Side-chain changes in a nanobody directed at a YCII-related protein

The target is a YCII-related domain-containing protein from Nostoc sphaeroides: MSQLFAVVVATVREYYDYKNAHPEHDLNQLAWFREQYEKGTLLCCGPFFPHDGTGLWVIQAENLEAAQAIVNSSPRVRDGMLADSARVVKWEVHIGRDRFESVNR

The starting binder is a nanobody: QVQLQESGGGLVQAGGSLRLSCAASGSISSFKYMTWYRQAPGKQREWVATMDKDGDIAYASSVEGRFTLSRDNAKNTVYLQMNSLKPEDTAVYYCNLGDWPLDYWGQGTQVTVSS

This is the structural model for those sequences.
Amino acid sequence: MSQLFAVVVATVREYYDYKNAHPEHDLNQLAWFREQYEKGTLLCCGPFFPHDGTGLWVIQAENLEAAQAIVNSSPRVRDGMLADSARVVKWEVHIGRDRFESVNR
Amino acid sequence: QVQLQESGGGLVQAGGSLRLSCAASGSISSFKYMTWYRQAPGKQREWVATMDKDGDIAYASSVEGRFTLSRDNAKNTVYLQMNSLKPEDTAVYYCNLGDWPLDYWGQGTQVTVSS
């Protein structure tokens, strides 16, 4: 049975300079998001307001090790742009799980 | 690809005002957010203000009440009105427009506030 994980992300401070020098990074990250969404492993993602480099990815995986492996495959991690404060945490959804399963099939 | 160009920086005495402009080479109405950052010499880049697609605006506590973020979609331009300027506002100011995770940056405009 698949479990849900909250991936509370933050980009490193060098991210702004890095993305200016490497315009492909965010394109690769967007492609990765879309691929994971099509696979069903990513349910949703987005930045927190006011866009200070933090955000949330909601991932579906069999366990924490699998969720971490999915996160580690992202361009954010592979290019070293995800801060060490980022956390992958099992998210026990007691109310509303069905909203993820029944909307926009 | 959208190009952004900041302008309106310069040298001003403390207590003065400046209006920064960020002119885009394409339509700004499609962007999900519009942000100003600044970076003083030897310091990390600092968030200043953001407007999202819904019109919600947030300011850093250091500038709230003194700076006003706005836009003019017809001119494809984002503005930062800076009033009651202080020497600590001295920095290069950068405009950022985007649709997360994609965004565009300007080259920056220097603001220098003399005491």
């Amino acid at each position: 049975m698949s479990q849900l994980f909250a991936v509370v992300v933050a980009t490193v401070r060098e991210y702004y300079d890095y993305k200016n020098a490497h315009p492909e990074h965010d394109l690769n990250q967007l492609a990765w998001f879309r691929e994971q969404y099509e696979k069903g492993t990513l349910l949703c993602c987005g930045p927190f307001f006011p866009h200070d480099g933090t955000g949330l990815w909601v991932i579906q995986a069999e366990n924490l090790e699998a969720a971490q492996a999915i996160v580690n495959s992202s361009p954010r991690v592979r290019d070293g742009m995800l801060a060490d404060s980022a956390r992958v945490v099992k998210w026990e959804v007691h109310i509303g799980r069905d909203r993820f399963e029944s909307v926009n099939r | 690809q959208v190009q952004l160009q900041e302008s309106g920086g310069g040298l001003v005495q403390a207590g003065g005002s400046l209006r920064l402009s960020c002119a885009a080479s394409g339509s700004i109405s499609s962007f999900k957010y519009m942000t100003w950052y600044r970076q003083a010499p030897g310091k990390q880049r600092e968030w200043v203000a953001t407007m999202d697609k819904d019109g919600d605006i947030a300011y850093a506590s250091s500038v709230e009440g003194r700076f006003t973020l706005s836009r003019d979609n017809a001119k494809n331009t984002v503005y930062l009105q800076m009033n009651s300027l202080k020497p600590e506002d001295t920095a290069v100011y950068y405009c950022n427009l985007g649709d997360w995770p994609l965004d565009y940056w300007g080259q920056g405009t220097q603001v220098t506030v003399s005491s």

The site combines a helical face of the target (Tyr16, Lys19, Asp26, Leu27, Leu30, Phe33), a strand (Cys45 to Pro47) and a loop (Phe49 to His51). The binder's CDR3 meets the helices and strand, while CDR1, CDR2 and framework residues surround the loop. Numbering is sequential along each chain and follows no antibody scheme. All structures and outcomes are computed, not measured. Each design is compared with the best so far, the parent sequence.

The first design combines D54S and L102G. Binder Asp54 has no stable contact, whereas Leu102 rests on target Asp26, Leu27 and Leu30. The pair produces looser predicted binding. No reliable pose emerges; a more flexible CDR3 may contribute, but neither change is isolated.

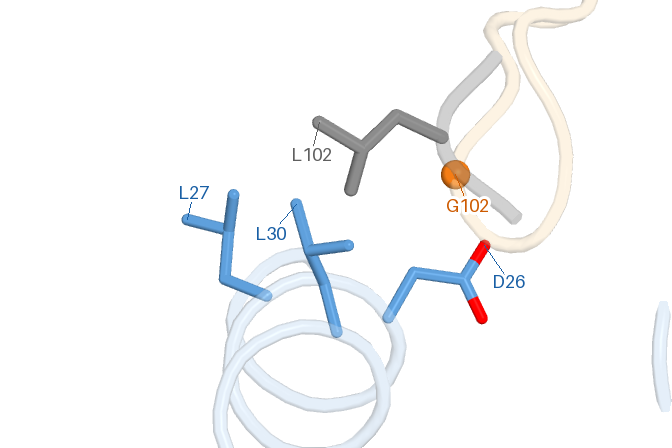
L102G beside target Asp26, Leu27 and Leu30, with the old side chain gray, the new orange and target residues blue. The close-ups each come from a single predicted structure, whose polar contacts are dashed; only those that persist from model to model count as bonds in the text.

D52Q and D103N neutralize binder Asp52, which touches target Phe49, and Asp103, which pairs with target Lys19 near the like-charged Asp26. This variant is predicted to bind worse than the parent sequence. Its placement is uncertain, though losing the salt bridge may outweigh any relief of repulsion.

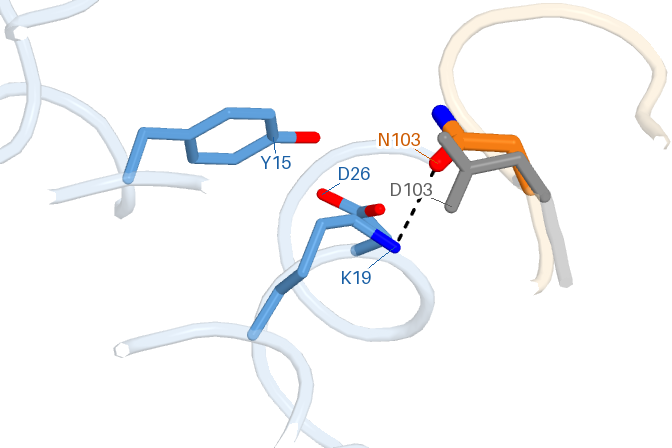
D103N with target Tyr15, Lys19 and Asp26.

Y33W enlarges the ring against target His51, and L102E puts a charge against target Asp26, Leu27 and Leu30. Modelled association is on par with the parent sequence, which is retained. Binder Trp33 still meets His51, but Glu102 disengages, and Trp100 leaves the target strand for Asp26 and Gln29, perhaps in compensation.

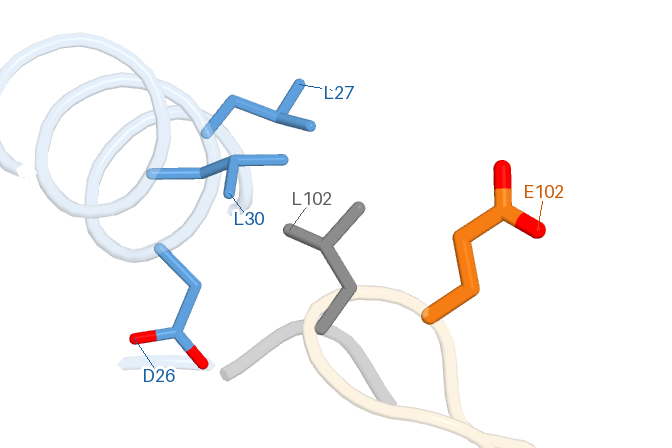
L102E with target Asp26, Leu27 and Leu30.

Y104F removes the hydroxyl from binder Tyr104, which has no stable target partner. It makes for an essentially unchanged binder in the prediction and is not kept. Phenylalanine finds no partner either, suggesting that the hydroxyl matters little here.

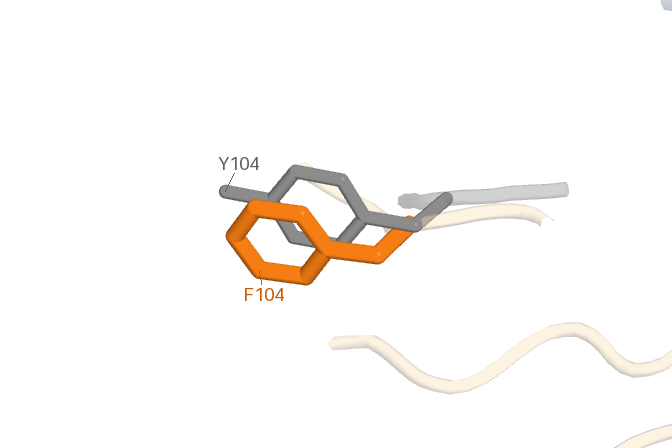
Y104F, with no target residue close enough to draw.

T50Y replaces a threonine hydrogen-bonded to the backbone of target Pro50, and P101H a proline against target Leu30 and Phe33. According to the model, the pair likely diminishes binding. No dependable complex results, and either larger side chain might crowd the interface.

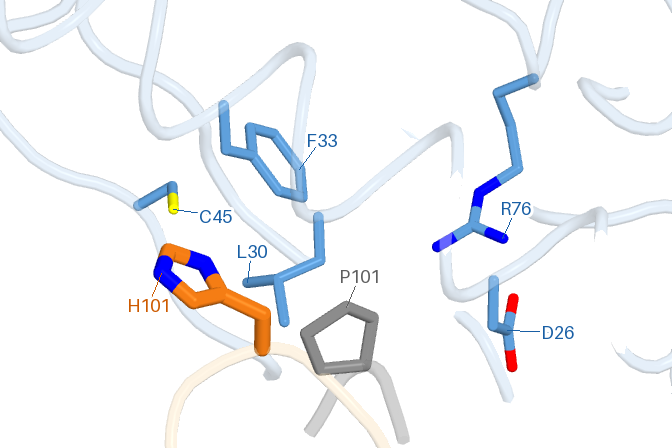
P101H with target Leu30, Phe33 and Arg76.

Consider A58V, at an alanine touching target Phe49 and Pro50. Predicted affinity is neither appreciably raised nor lowered, so alanine stays. Valine reaches only Phe49, and binder Thr50 loses its hold on Pro50, which suggests those contacts are dispensable.

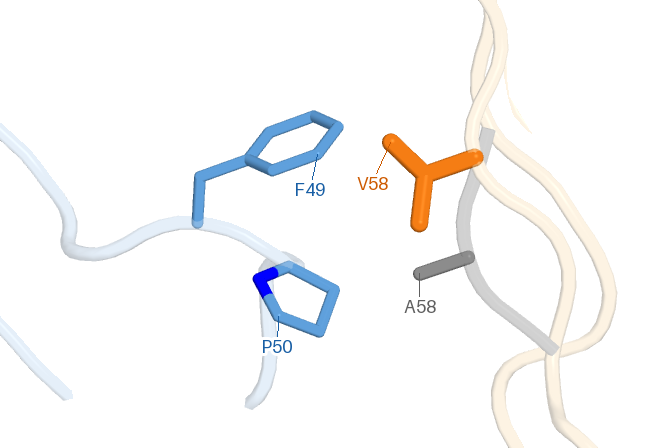
A58V with target Phe49 and Pro50.

D52Y exchanges the aspartate against target Phe49 for an aromatic residue. It produces tighter predicted binding and enters the parent sequence. The tyrosine only grazes Phe49, but binder Trp47 now lies against that ring and Tyr37 against target His51, while the Tyr37 contact with target Tyr16 and the Thr50 contacts with Pro50 lapse. The benefit may come from reseating the framework on the loop.

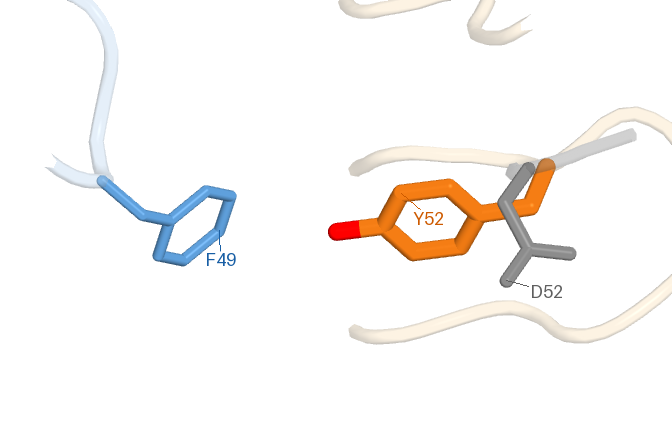
D52Y near target Phe49, with the old binder overlaid on the new pose.

Y52L and W100L put leucines in place of the ring skimming target Phe49 and the ring covering target Phe33 and Cys45 to Pro47. The variant is a far worse binder in the prediction. It cannot be placed reliably; leucine may be too small to span the strand, although either change could be responsible.

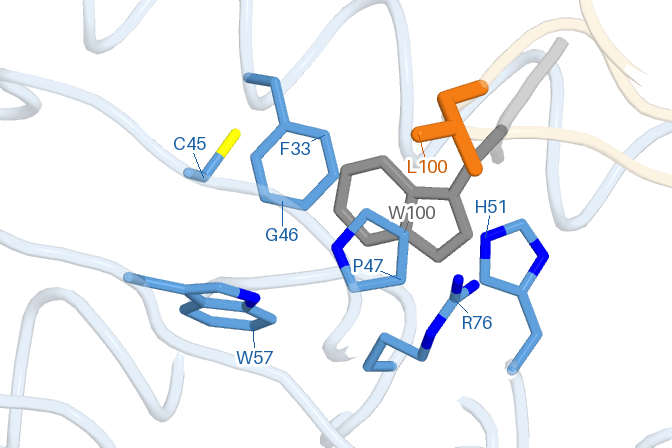
W100L overlaid on the earlier pose, with target Phe33, Pro47 and Trp57.

W100Y alters that same ring over the strand, and L102M the leucine on target Asp26, Leu27 and Leu30. Computed association is favored over the parent sequence, and both are carried forward. Binder Tyr100 preserves the tryptophan's contacts and adds packing and a hydrogen bond with target Trp57, while Met102 retains Asp26 and Leu27. Binder Asp103 trades its salt bridge for a hydrogen bond to target Tyr16. A ring with a polar tip plausibly suits this pocket, but the changes share the credit.

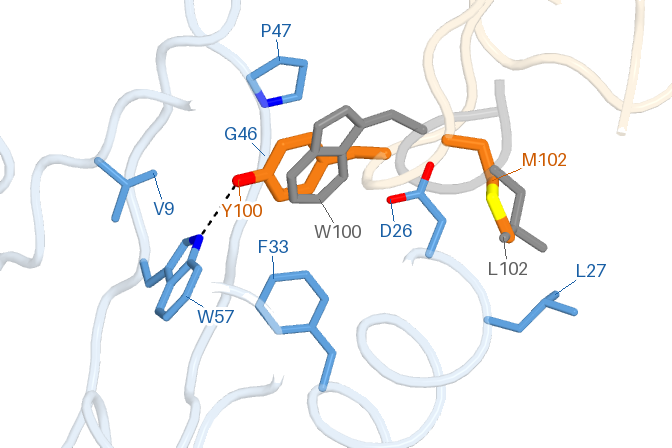
W100Y and L102M with target Asp26, Leu27, Phe33 and Trp57.

Y33R replaces the ring on target His51, and Y104W enlarges one that now brushes target Lys19. Together they make for a much worse predicted binder. The pose shifts: binder Arg33 has no lasting contact, Trp104 only skims target Asn20, and Tyr100 loses target Phe33 and Cys45. Disturbing that pocket may explain the cost.

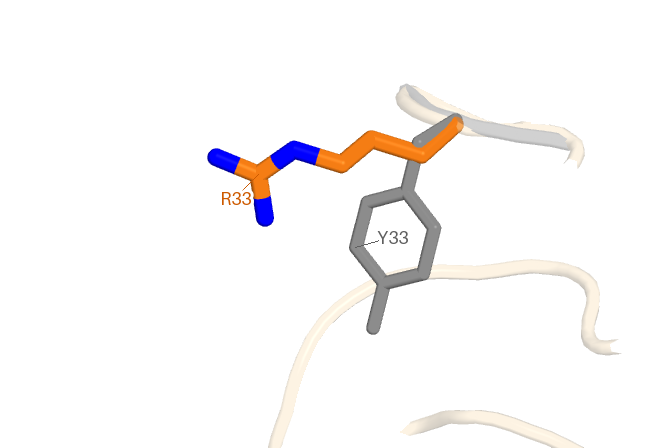
Y33R, with the old binder overlaid on the new pose and no target residue near enough to draw.

D99N neutralizes binder Asp99, which makes no persistent target contact. The model indicates that it likely diminishes binding greatly. No trustworthy pose remains, and the contacts do not explain why; the aspartate might support the shape of CDR3.

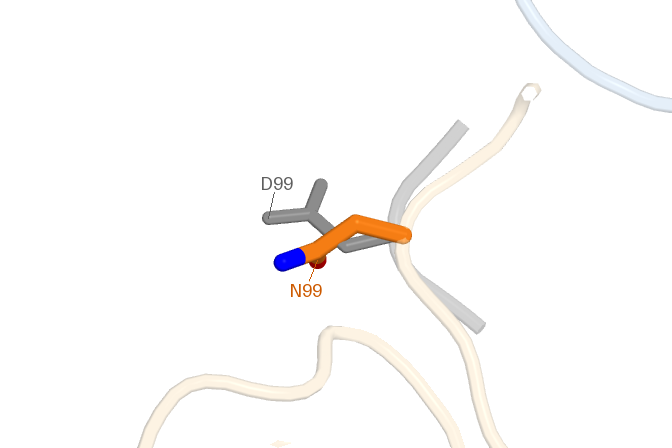
D99N overlaid on the earlier pose, with no target residue in range.

Consider D103Y, at an aspartate that hydrogen-bonds to target Tyr16 and, through its backbone, to Lys19. Expected affinity is sharply lowered. The binder has no settled placement, perhaps because a bulky neutral ring cannot replace a compact carboxylate.

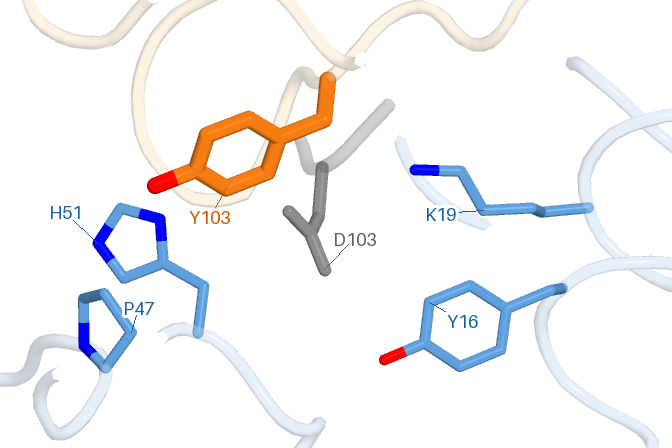
D103Y with target Tyr16, Lys19 and His51.

D103L offers the same two target partners an aliphatic side chain closer to aspartate in size. It produces far looser predicted binding. The pose is again unresolved, suggesting that polar chemistry matters beyond size.

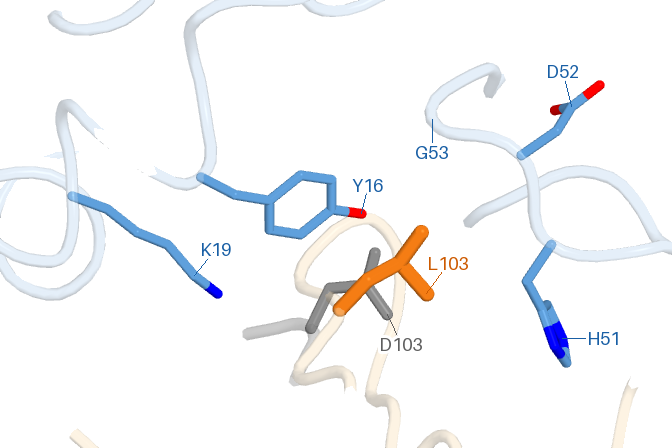
D103L overlaid on the earlier pose, with target Tyr16, Lys19 and His51.

Y52D and Y104F alter tyrosines lightly touching target Phe49 and Lys19, respectively. The variant is computed to bind far worse than the parent sequence. Binder Asp52 contacts Phe49, but Trp47 leaves it, and Tyr37 loses contacts with target Pro50 and His51. The earlier single changes point to the reversal at position 52 as the likelier cause.

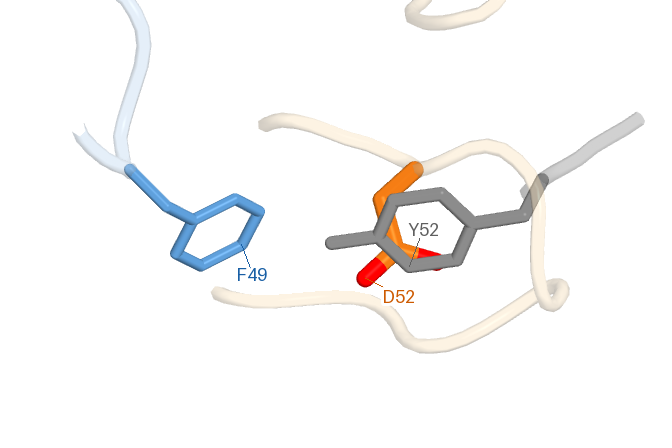
Y52D with target Phe49.

K32R and A58E affect two binder residues without stable target contacts in this parent sequence. Predicted association is favored, and both changes are adopted. Neither new side chain engages the target, yet binder Asn96 gains a hydrogen bond to target His51 and Trp105 settles against the same ring. The effect appears indirect and cannot be assigned to either change.

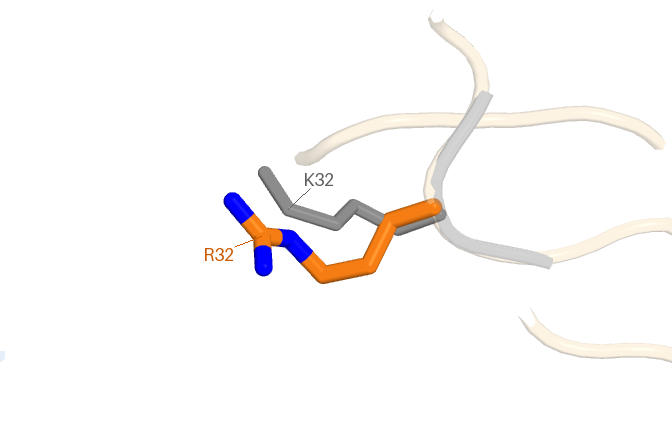
K32R, with no target residue close enough to draw.

D103G removes the side chain hydrogen-bonded to target Tyr16. In the model, it makes for a far worse binder. The backbone bond to target Lys19 survives, but binder Tyr37 and Arg45 each lose a hydrogen bond to target His51. The carboxylate thus seems to steady the wider interface.

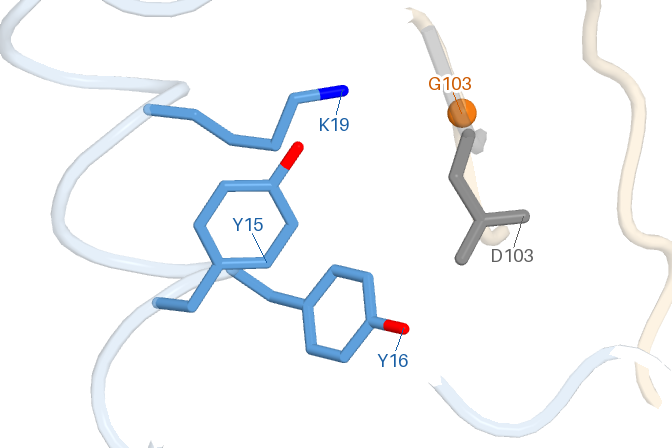
D103G with target Tyr15, Tyr16 and Lys19.

Y100W replaces the tyrosine bonded to target Trp57. P101T accompanies it, at a proline that lies against target Gln29, Leu30 and Phe33 and bonds through its backbone to Tyr15 and Arg76. By the model's account, the pair likely diminishes binding severely. No credible pose is found. Since earlier designs accommodate tryptophan, loss of proline's rigidity is a plausible but unproven cause.

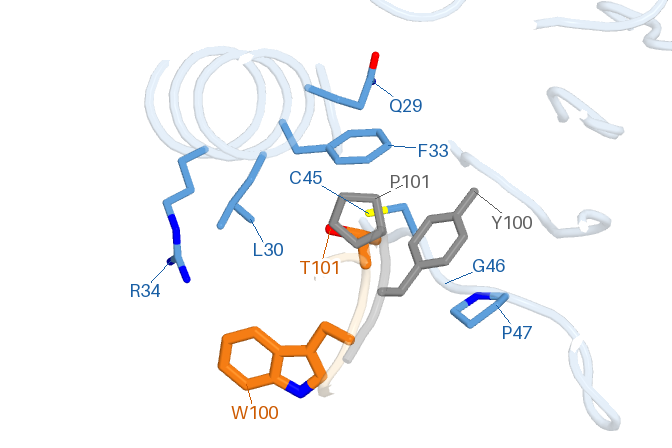
Y100W and P101T with target Gln29, Leu30, Phe33 and Pro47.

Consider T35S, which trims a methyl group from a threonine in marginal contact with target His51. Predicted affinity is raised, and the change is kept. Serine has no stable contact, while binder Trp47 gains target Pro50 and Tyr37 gives up a hydrogen bond to His51. The smaller residue may let the framework settle differently, though the contacts give no clear explanation.

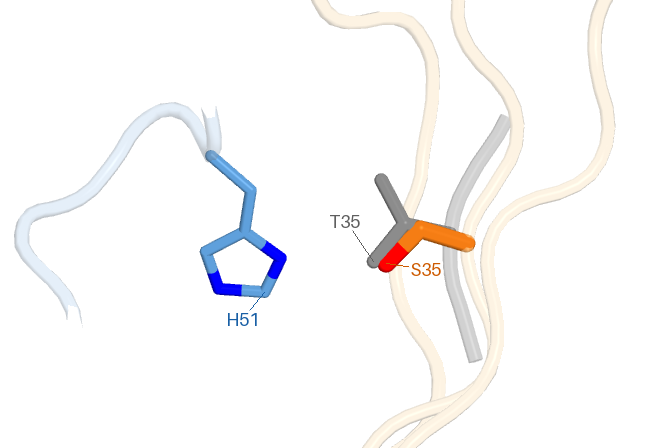
T35S with target His51.

The best design carries K32R, T35S, D52Y, A58E, W100Y and L102M, and is predicted to bind far better than the start, with a confidently modelled interface: QVQLQESGGGLVQAGGSLRLSCAASGSISSFRYMSWYRQAPGKQREWVATMYKDGDIEYASSVEGRFTLSRDNAKNTVYLQMNSLKPEDTAVYYCNLGDYPMDYWGQGTQVTVSS

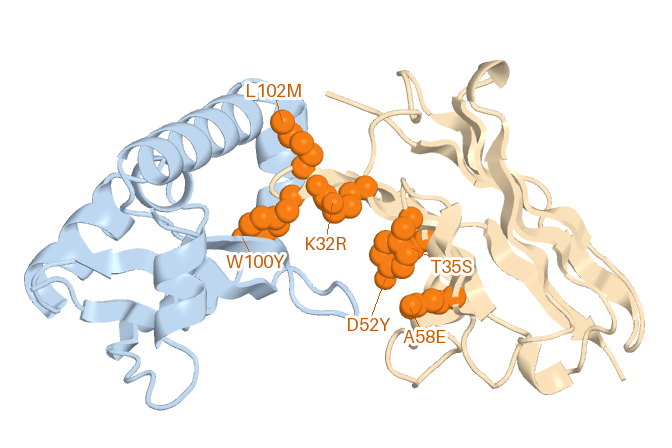
The final complex, with the target pale blue, the binder pale orange and the changed side chains as orange spheres.

Against this target, the predictions favor an interface carried by binder positions 100 to 103. They favor an aromatic ring at 100 over target Phe33 and the strand, with tyrosine also reaching Trp57, followed by proline at 101 and methionine at 102 against the helix, although 102 appears more tolerant. Aspartate is preferred at 103, beside target Tyr16 and Lys19, where tyrosine, leucine and glycine are all costly.

Around the target's Phe49 to His51 loop, the favored binder presents aromatic Tyr33, Tyr37, Trp47 and Trp105, apparently assisted by tyrosine at 52 and serine at 35. The predictions argue against neutralizing binder Asp99 or Asp103 and, less certainly because the changes come in pairs, against replacing Pro101 or losing the rings at 33 and 100. A residue with little direct contact should not be assumed free to change.